Side-chain replacements in a nanobody against ribosomal protein bS6

The target is bS6, a protein of the small ribosomal subunit, here from Chloroflexota. The binder is a nanobody, and both chains are numbered sequentially, so the positions do not follow an antibody numbering scheme.

Target sequence: MSKNRIYELTVLIHPQLEEDARKQLVEQITKMVSVGEGADEQIAVTHWGSRSMAYEIKNSREAYYVYFEGPMDGSKIREVERQFTYNDDILRYLFVRKED

Starting nanobody: QVQLVESGGGLVQAGGSLRLSCAASGLIFSINAIGWFRQAPGKEREFVAAIVLGVTLSYADSVKGRFTISRDNSKNTQYLQMNSLKPEDTAVYYCAAVTSSRVSLRGDYDYWGQGTQVTVSS

Predicted starting complex, target first:
């Protein structure tokens, strides 16, 4: 199973999450999707900041948008999705697999 | 669980414009991305444009600068504004939706509309 595919991951974080906790969450996400030790640095992280959503999620119509791009371990994505589902601070997410 | 209906296709002269609509209904809260594809006779279906999570726009190189995707949240409708149309843009245009948590923007989407014909005459 290949673990070297390039993905884009967009995560919508609850705007009530404090800045330090959000920073820790972003670091945790980077580690969860990385292909191995030291691969965190191959993940480019872009903070798009607070934006309106099309509809309300968990009592918010706004979210803090964070974008991750880089090599991700496709075999870990199902477990990452499960962990995102249990995290009340994550409102929504989408993995986009880039062209082979 | 999601239904998509395209409209706005037709015949237009080269250099002209058309605006396609994709109206969504059903479990619309589950939609993570809307994409536009097109298929000309005898060719494979090809990616045109997508809007991801309502904010991230992606375009095929062949349409960049000419086509614009947008959304009207009040009507659950996505639009494809097509300007500077060329005969090679002639195709059936489809909108498609992703409801899963993973997508390849050029791959198979979960739900598809019926298509709308766009014909660009020289």
């Amino acid at each position: 199973m290949s673990k070297n595919r390039i993905y884009e991951l967009t995560v919508l974080i609850h705007p009530q999450l404090e800045e330090d906790a959000r920073k820790q969450l972003v670091e945790q996400i980077t580690k969860m999707v990385s292909v191995g030790e030291g691969a965190d640095e191959q993940i480019a992280v872009t903070h798009w900041g607070s934006r309106s959503m099309a509809y309300e999620i968990k009592n918010s119509r706004e979210a803090y948008y964070v974008y991750f791009e880089g090599p991700m371990d496709g075999s870990k994505i199902r477990e990452v999705e499960r962990q995102f589902t249990y995290n009340d601070d994550i409102l929504r997410y989408l993995f986009v697999r880039k062209e082979d | 669980q999601v239904q998509l209906v395209e409209s706005g296709g037709g015949l237009v002269q080269a250099g002209g414009s058309l605006r396609l609509s994709c109206a969504a209904s059903g479990l619309i809260f589950s939609i993570n991305a809307i994409g536009w594809f097109r298929q000309a006779p005898g060719k494979e279906r090809e990616f045109v444009a997508a809007i991801v999570l309502g904010v991230t726009l992606s375009y095929a190189d062949s349409v960049k600068g000419r086509f614009t995707i947008s959304r009207d949240n009040s009507k659950n409708t996505q639009y494809l504004q097509m300007n500077s149309l060329k005969p090679e843009d002639t195709a059936v245009y489809y909108c498609a939706a992703v409801t899963s948590s993973r997508v390849s923007l050029r791959g198979d989407y979960d739900y598809w509309g019926q298509g709308t014909q766009v014909t660009v005459s020289s």

The site lies mainly on the target's strands, including the stretch from R92 to R97. It extends to I77 and E81 in a helix and to Y55 and E99 in loops. In the starting model, the binder's CDR1 meets Y55, R92 and L94, CDR2 lies against the strands, and CDR3 pairs its backbone with F95 and R97.

All structures and binding changes here are computed, and none is confirmed by measurement. Each mutant is made from, and compared with, the best design so far, called the parent.

Mutant 1. The binder takes N to D at position 32 in CDR1 and L to I at position 105 in CDR3. What this pair produces is much weaker predicted binding. In the parent, N32 hydrogen-bonds to the target's R92 and touches L94, while L105 rests against V96. The mutant cannot be placed reliably on the target, so its contacts are unknown. Both replacements look conservative, but one adds a charge and the other moves a branch toward the backbone, and either could be responsible. The parent stays.

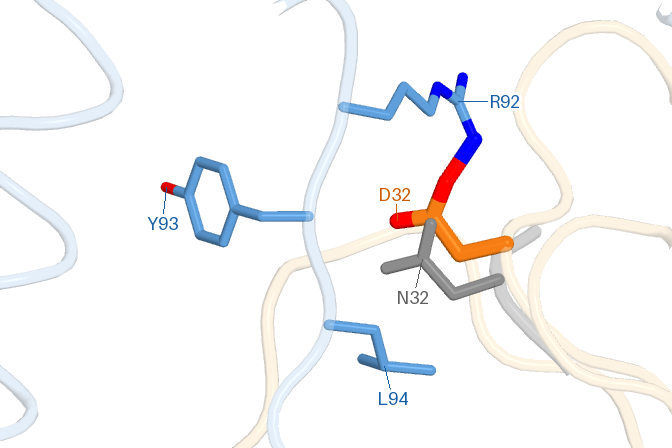
N to D at binder position 32 beside target R92, Y93 and L94, with the old side chain gray, the new one orange and target residues blue. Here and below, any dashes link polar atoms that lie close in one sampled model; the text goes by what most predictions agree on, which may be fewer bonds.

Mutant 2. Following R to P at position 106 in CDR3, the binder is predicted to bind more weakly. The arginine forms a salt bridge with the target's E99, and the proline mutant has no dependable docked structure. Proline removes the charge and restricts the backbone, either of which may unsettle the loop. R106 is kept.

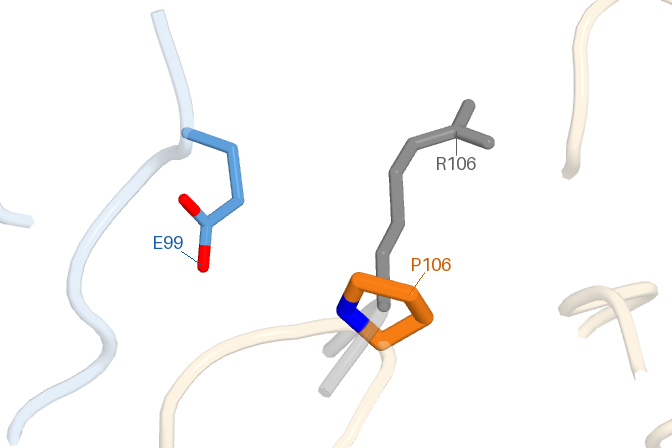
R to P at binder position 106, with target E99.

Mutant 3. In this binder, L to G at position 105 reduces predicted binding. The leucine covers the target's V96, and with glycine the binder's position becomes uncertain. As a lone replacement, this suggests that leucine contributes, perhaps by burying a nonpolar patch or by steadying CDR3. L105 is kept.

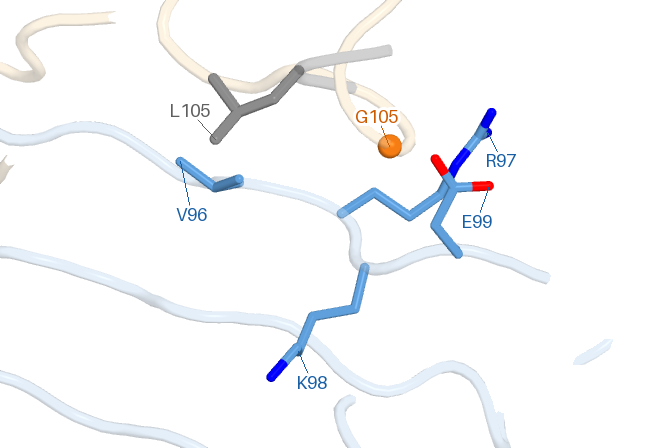
L to G at binder position 105, laid onto the parent's pose, with target V96, R97, K98 and E99.

Mutant 4. With I to M at position 31 in CDR1, the modelled complex seems more loosely bound. I31 hydrogen-bonds to the target's R92 through its backbone, which methionine could also do, yet no trustworthy arrangement emerges for the mutant. The contacts do not explain the loss, though the branched side chain may help shape the loop. I31 is kept.

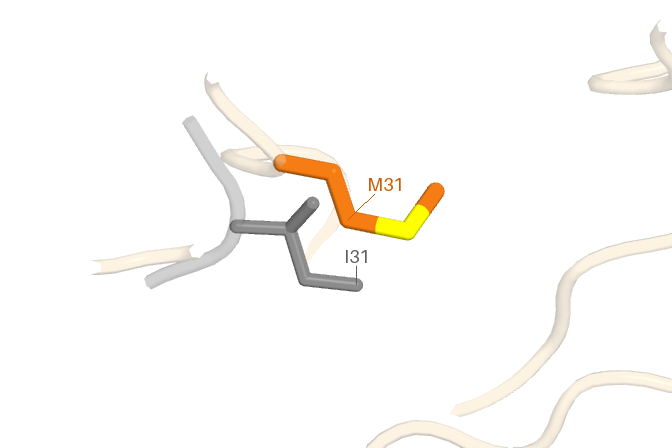
I to M at binder position 31, with no target residue near enough to draw.

Mutant 5. Predicted binding with F to S at position 29 in CDR1 improves. Serine keeps both the contact with the target's Y55 and the backbone hydrogen bond to R92. Elsewhere, the binder's V52 gains contact with V96, while its L53 loses contact with R92. The large ring appears unnecessary, and removing it may let the loops settle differently. This mutant becomes the parent.

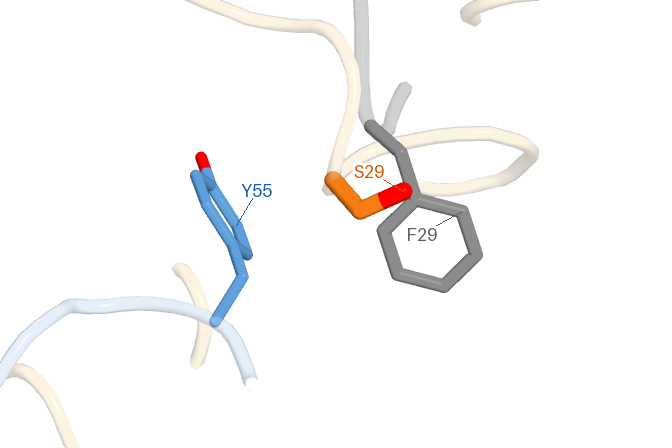
F to S at binder position 29, with target Y55.

Mutant 6. What S to V at position 101 in CDR3 produces is essentially unaltered predicted binding. Serine hydrogen-bonds to the target's E81, touches Y93 and pairs its backbone with F95. Valine retains the last two interactions but only leans against E81. Its extra nonpolar surface may roughly repay the lost hydrogen bond. The parent stays.

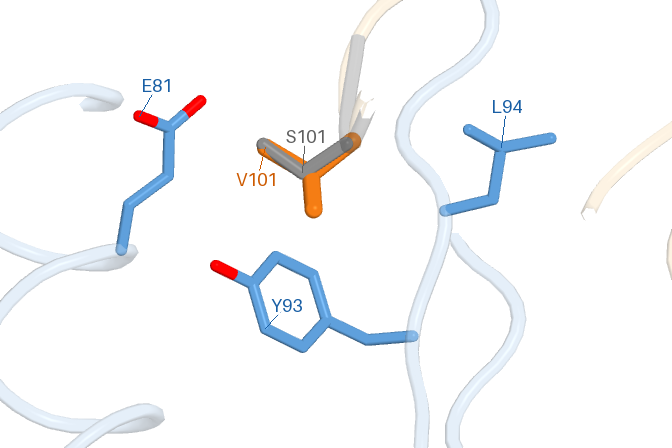
S to V at binder position 101, with target E81, Y93 and L94.

Mutant 7. Following S to T at position 101, the binder is expected to bind more strongly. Threonine preserves the hydrogen bond to the target's E81, the contact with Y93 and the backbone pairing with F95. It combines serine's hydroxyl with valine's branched shape, which plausibly explains why it outdoes both. T101 is carried forward in the new parent.

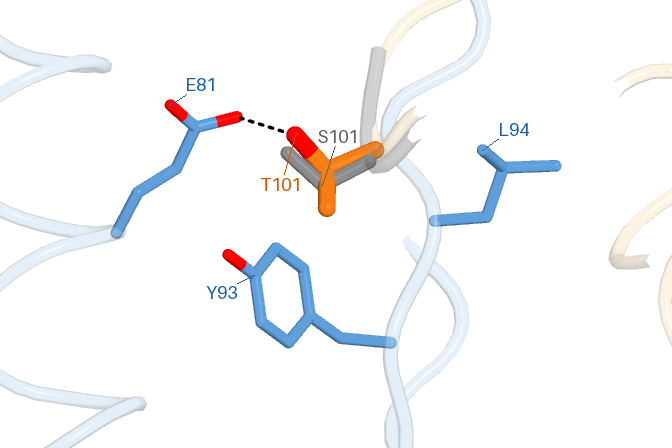
S to T at binder position 101, with target E81, Y93 and L94.

Mutant 8. In this binder, S to W at position 30 in CDR1 together with L to E at position 105 reduces predicted binding. Position 30 only grazes the target's R92 with either side chain. E105 gains a salt bridge to K98 and a backbone hydrogen bond with R97, and the binder's L53 reaches Y93. However, neither position 105 nor the binder's V52 now contacts V96. The new polar bonds may not repay that lost cover, although the tryptophan could share the blame. Both replacements are dropped.

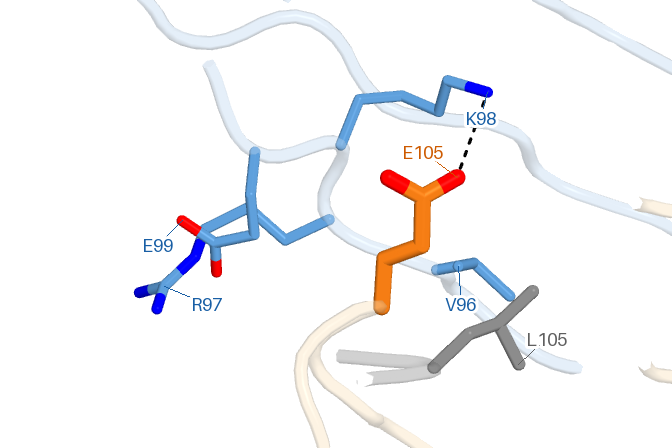
L to E at binder position 105, with target V96, R97, K98 and E99.

Mutant 9. With T to I at position 56 in CDR2 and V to I at position 103 in CDR3, the modelled complex seems more loosely bound. I56 sits against the target's T10 and Y67, which threonine only brushes. I103 keeps valine's contacts with L94 and V96 and its backbone bonds to F95 and R97, but the binder's V52 loses V96. Added bulk may shift the fit, though neither replacement can be singled out. The parent stays.

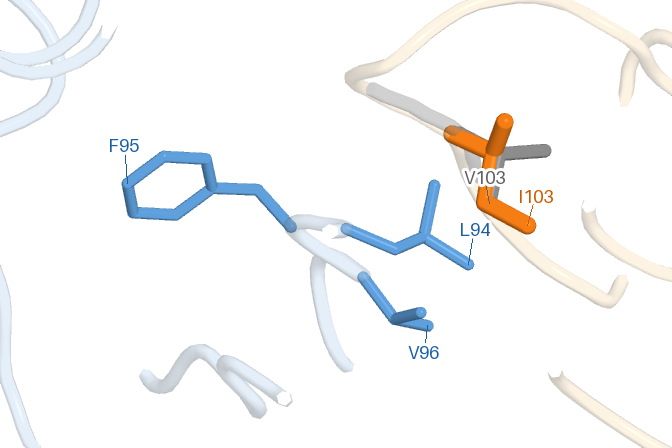
V to I at binder position 103, with target L94, F95 and V96.

Mutant 10. Predicted binding with R to Y at position 102 in CDR3 worsens. Arginine lies against the target's I77 and F95 and forms a salt bridge with E81. Tyrosine keeps I77 and F95, gives up E81, and adds a hydrogen bond to Y7 and contact with R97. The contacts alone do not settle why it loses, but a large rigid ring may be awkward here. The replacement is dropped.

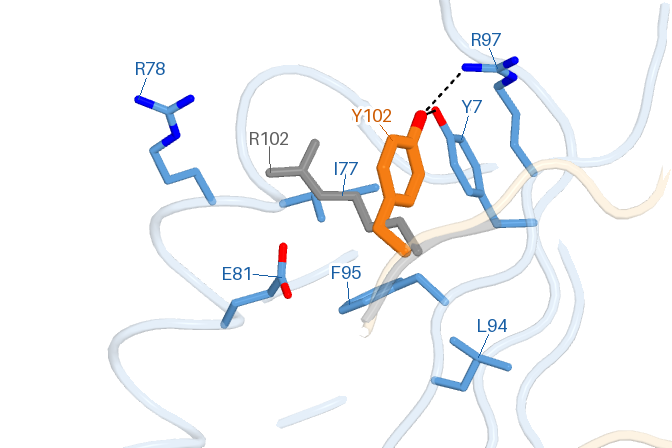
R to Y at binder position 102, with target residues including Y7, I77, E81, F95 and R97.

Mutant 11. What S to K at position 58 in CDR2 produces is about the same predicted binding. Serine has no lasting contact with the target, whereas lysine reaches E8 in a salt bridge. Such a pair may gain little because both charges already interact well with water. The parent stays.

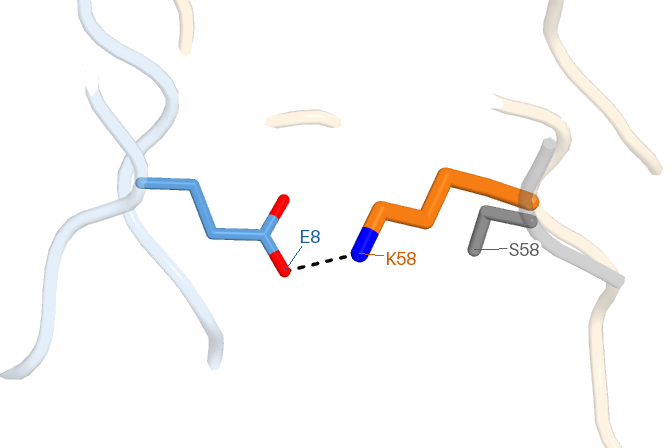
S to K at binder position 58, with target E8.

Mutant 12. Following S to D at position 30 and L to S at position 105, the binder is predicted to bind far more weakly. D30, like serine, scarcely meets the target's R92. S105 hydrogen-bonds to the backbone of R97 and E99 but gives up V96. The binder's V52 also loses V96 and its V55 loses W48, while its L53 gains L12. Exchanging nonpolar cover for polar bonds again looks costly, though the effect of D30 cannot be separated. Neither replacement is kept.

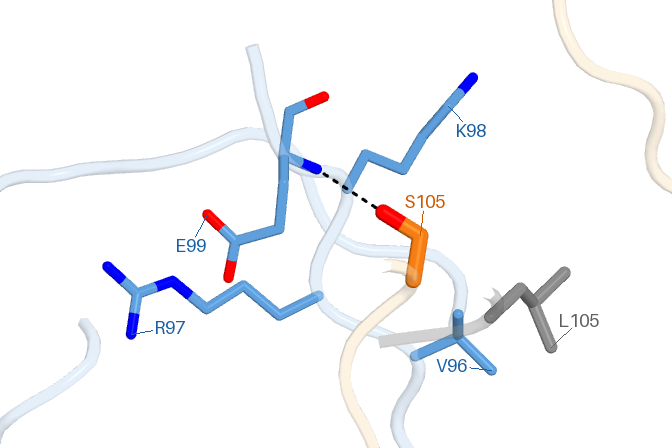
L to S at binder position 105, with target V96, R97, K98 and E99.

Mutant 13. In this binder, S to V at position 29 together with V to W at position 103 sharply reduces predicted binding. In the parent, S29 meets the target's Y55 and R92, and V103 fits against L94 and V96 while pairing with the strand. The mutant finds no convincing placement. Tryptophan may be too large for that pairing, but V29 could also contribute. The parent stays.

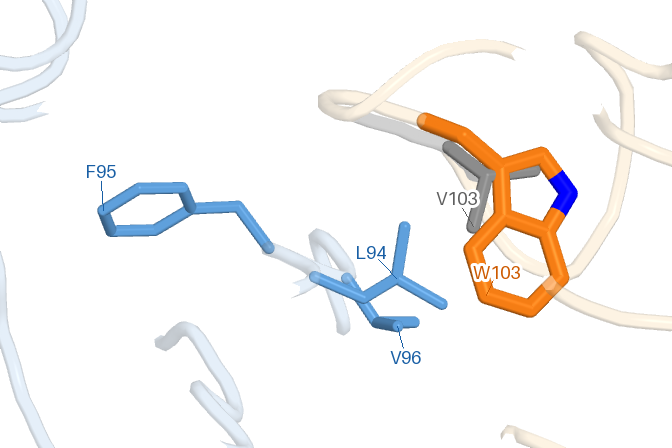
V to W at binder position 103, with target L94, F95 and V96.

Mutant 14. With R to G at position 102 and L to Y at position 105, the modelled complex seems much more loosely bound. The replacements remove the side chain that meets the target's I77, E81 and F95 and put a larger one where leucine meets V96. The resulting structure is too uncertain to show new contacts. A floppier CDR3, a poorly fitting ring or both could account for this, and both replacements are dropped.

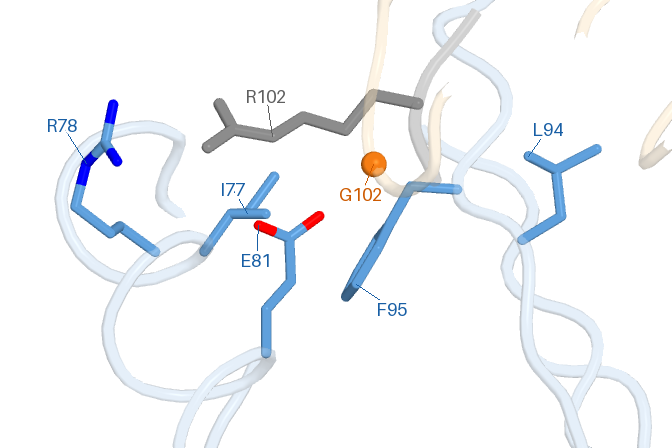
R to G at binder position 102, laid onto the parent's pose, with target I77, R78, E81, L94 and F95.

Mutant 15. Predicted binding with S to Q at position 104 in CDR3 roughly holds. Serine makes only glancing contact with the target's R97 and E99, while glutamine lies along R97 and hydrogen-bonds to it. Ordering a flexible side chain may cost about as much as the bond returns. S104 is kept.

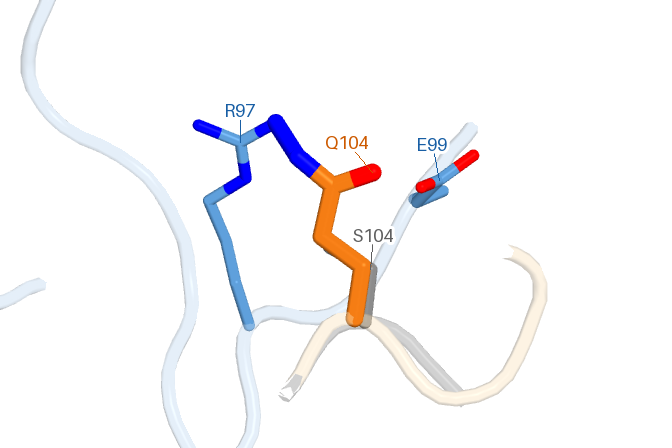
S to Q at binder position 104, with target R97 and E99.

Mutant 16. The binder takes A to V at position 33 in CDR1 and R to V at position 102. What this pair produces is much tighter predicted binding. Position 33 remains at the fringe of the target's L94. V102 keeps contact with F95 but gives up I77 and the E81 salt bridge, so that bridge is dispensable in this combination. The binder's I31 regains its starting backbone bond to R92, and its V52 loses V96. Valine favors an extended backbone and may steady the strand pairing, while V33 may firm up the binder itself, but neither is tested alone. Both are carried forward.

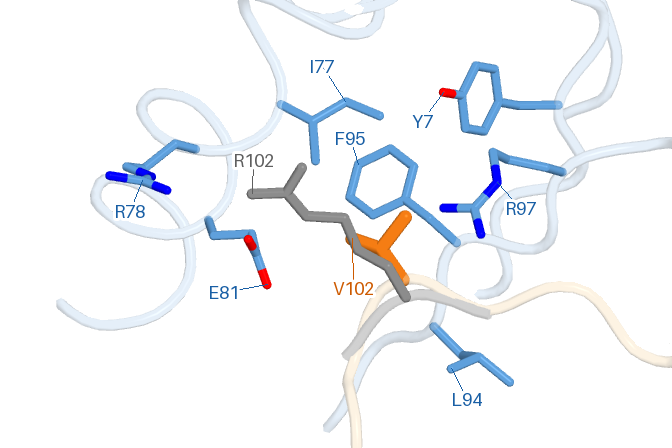
R to V at binder position 102, with target residues including I77, R78, E81, L94 and F95.

Mutant 16 is the best design overall, with a confidently modelled interface and far stronger predicted binding than the start. It carries F to S at position 29, A to V at position 33, S to T at position 101 and R to V at position 102.

Final nanobody: QVQLVESGGGLVQAGGSLRLSCAASGLISSINVIGWFRQAPGKEREFVAAIVLGVTLSYADSVKGRFTISRDNSKNTQYLQMNSLKPEDTAVYYCAAVTSTVVSLRGDYDYWGQGTQVTVSS

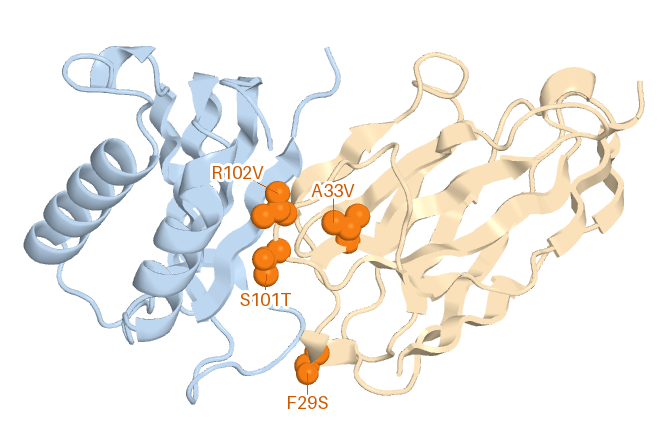
The final complex, with the target pale blue, the binder pale orange and the side chains that differ from the start as orange spheres.

For this target, the predictions favor a CDR3 that pairs its backbone with F95 and R97 and carries compact side chains. At binder position 101 they favor threonine, whose hydroxyl reaches the target's E81. Valine suits position 102 against F95, at least alongside V33, and position 103 against L94 and V96. Leucine at position 105 covers V96, and every mutant that replaces it fares worse, though only glycine is tested alone.

Across the rest of the site, the favored design has a small serine at position 29 beside the target's Y55, backbone bonds from S29 and I31 to R92, N32 against L94, and a nonpolar L53 over T10, R92 and L94. The predictions argue against methionine at position 31, tyrosine at 102 and proline at 106, and less directly against larger side chains at 103. Extra polar bonds from positions 58 and 104 bring no clear predicted gain, so a close fit along the target's strand appears to matter more than adding contacts.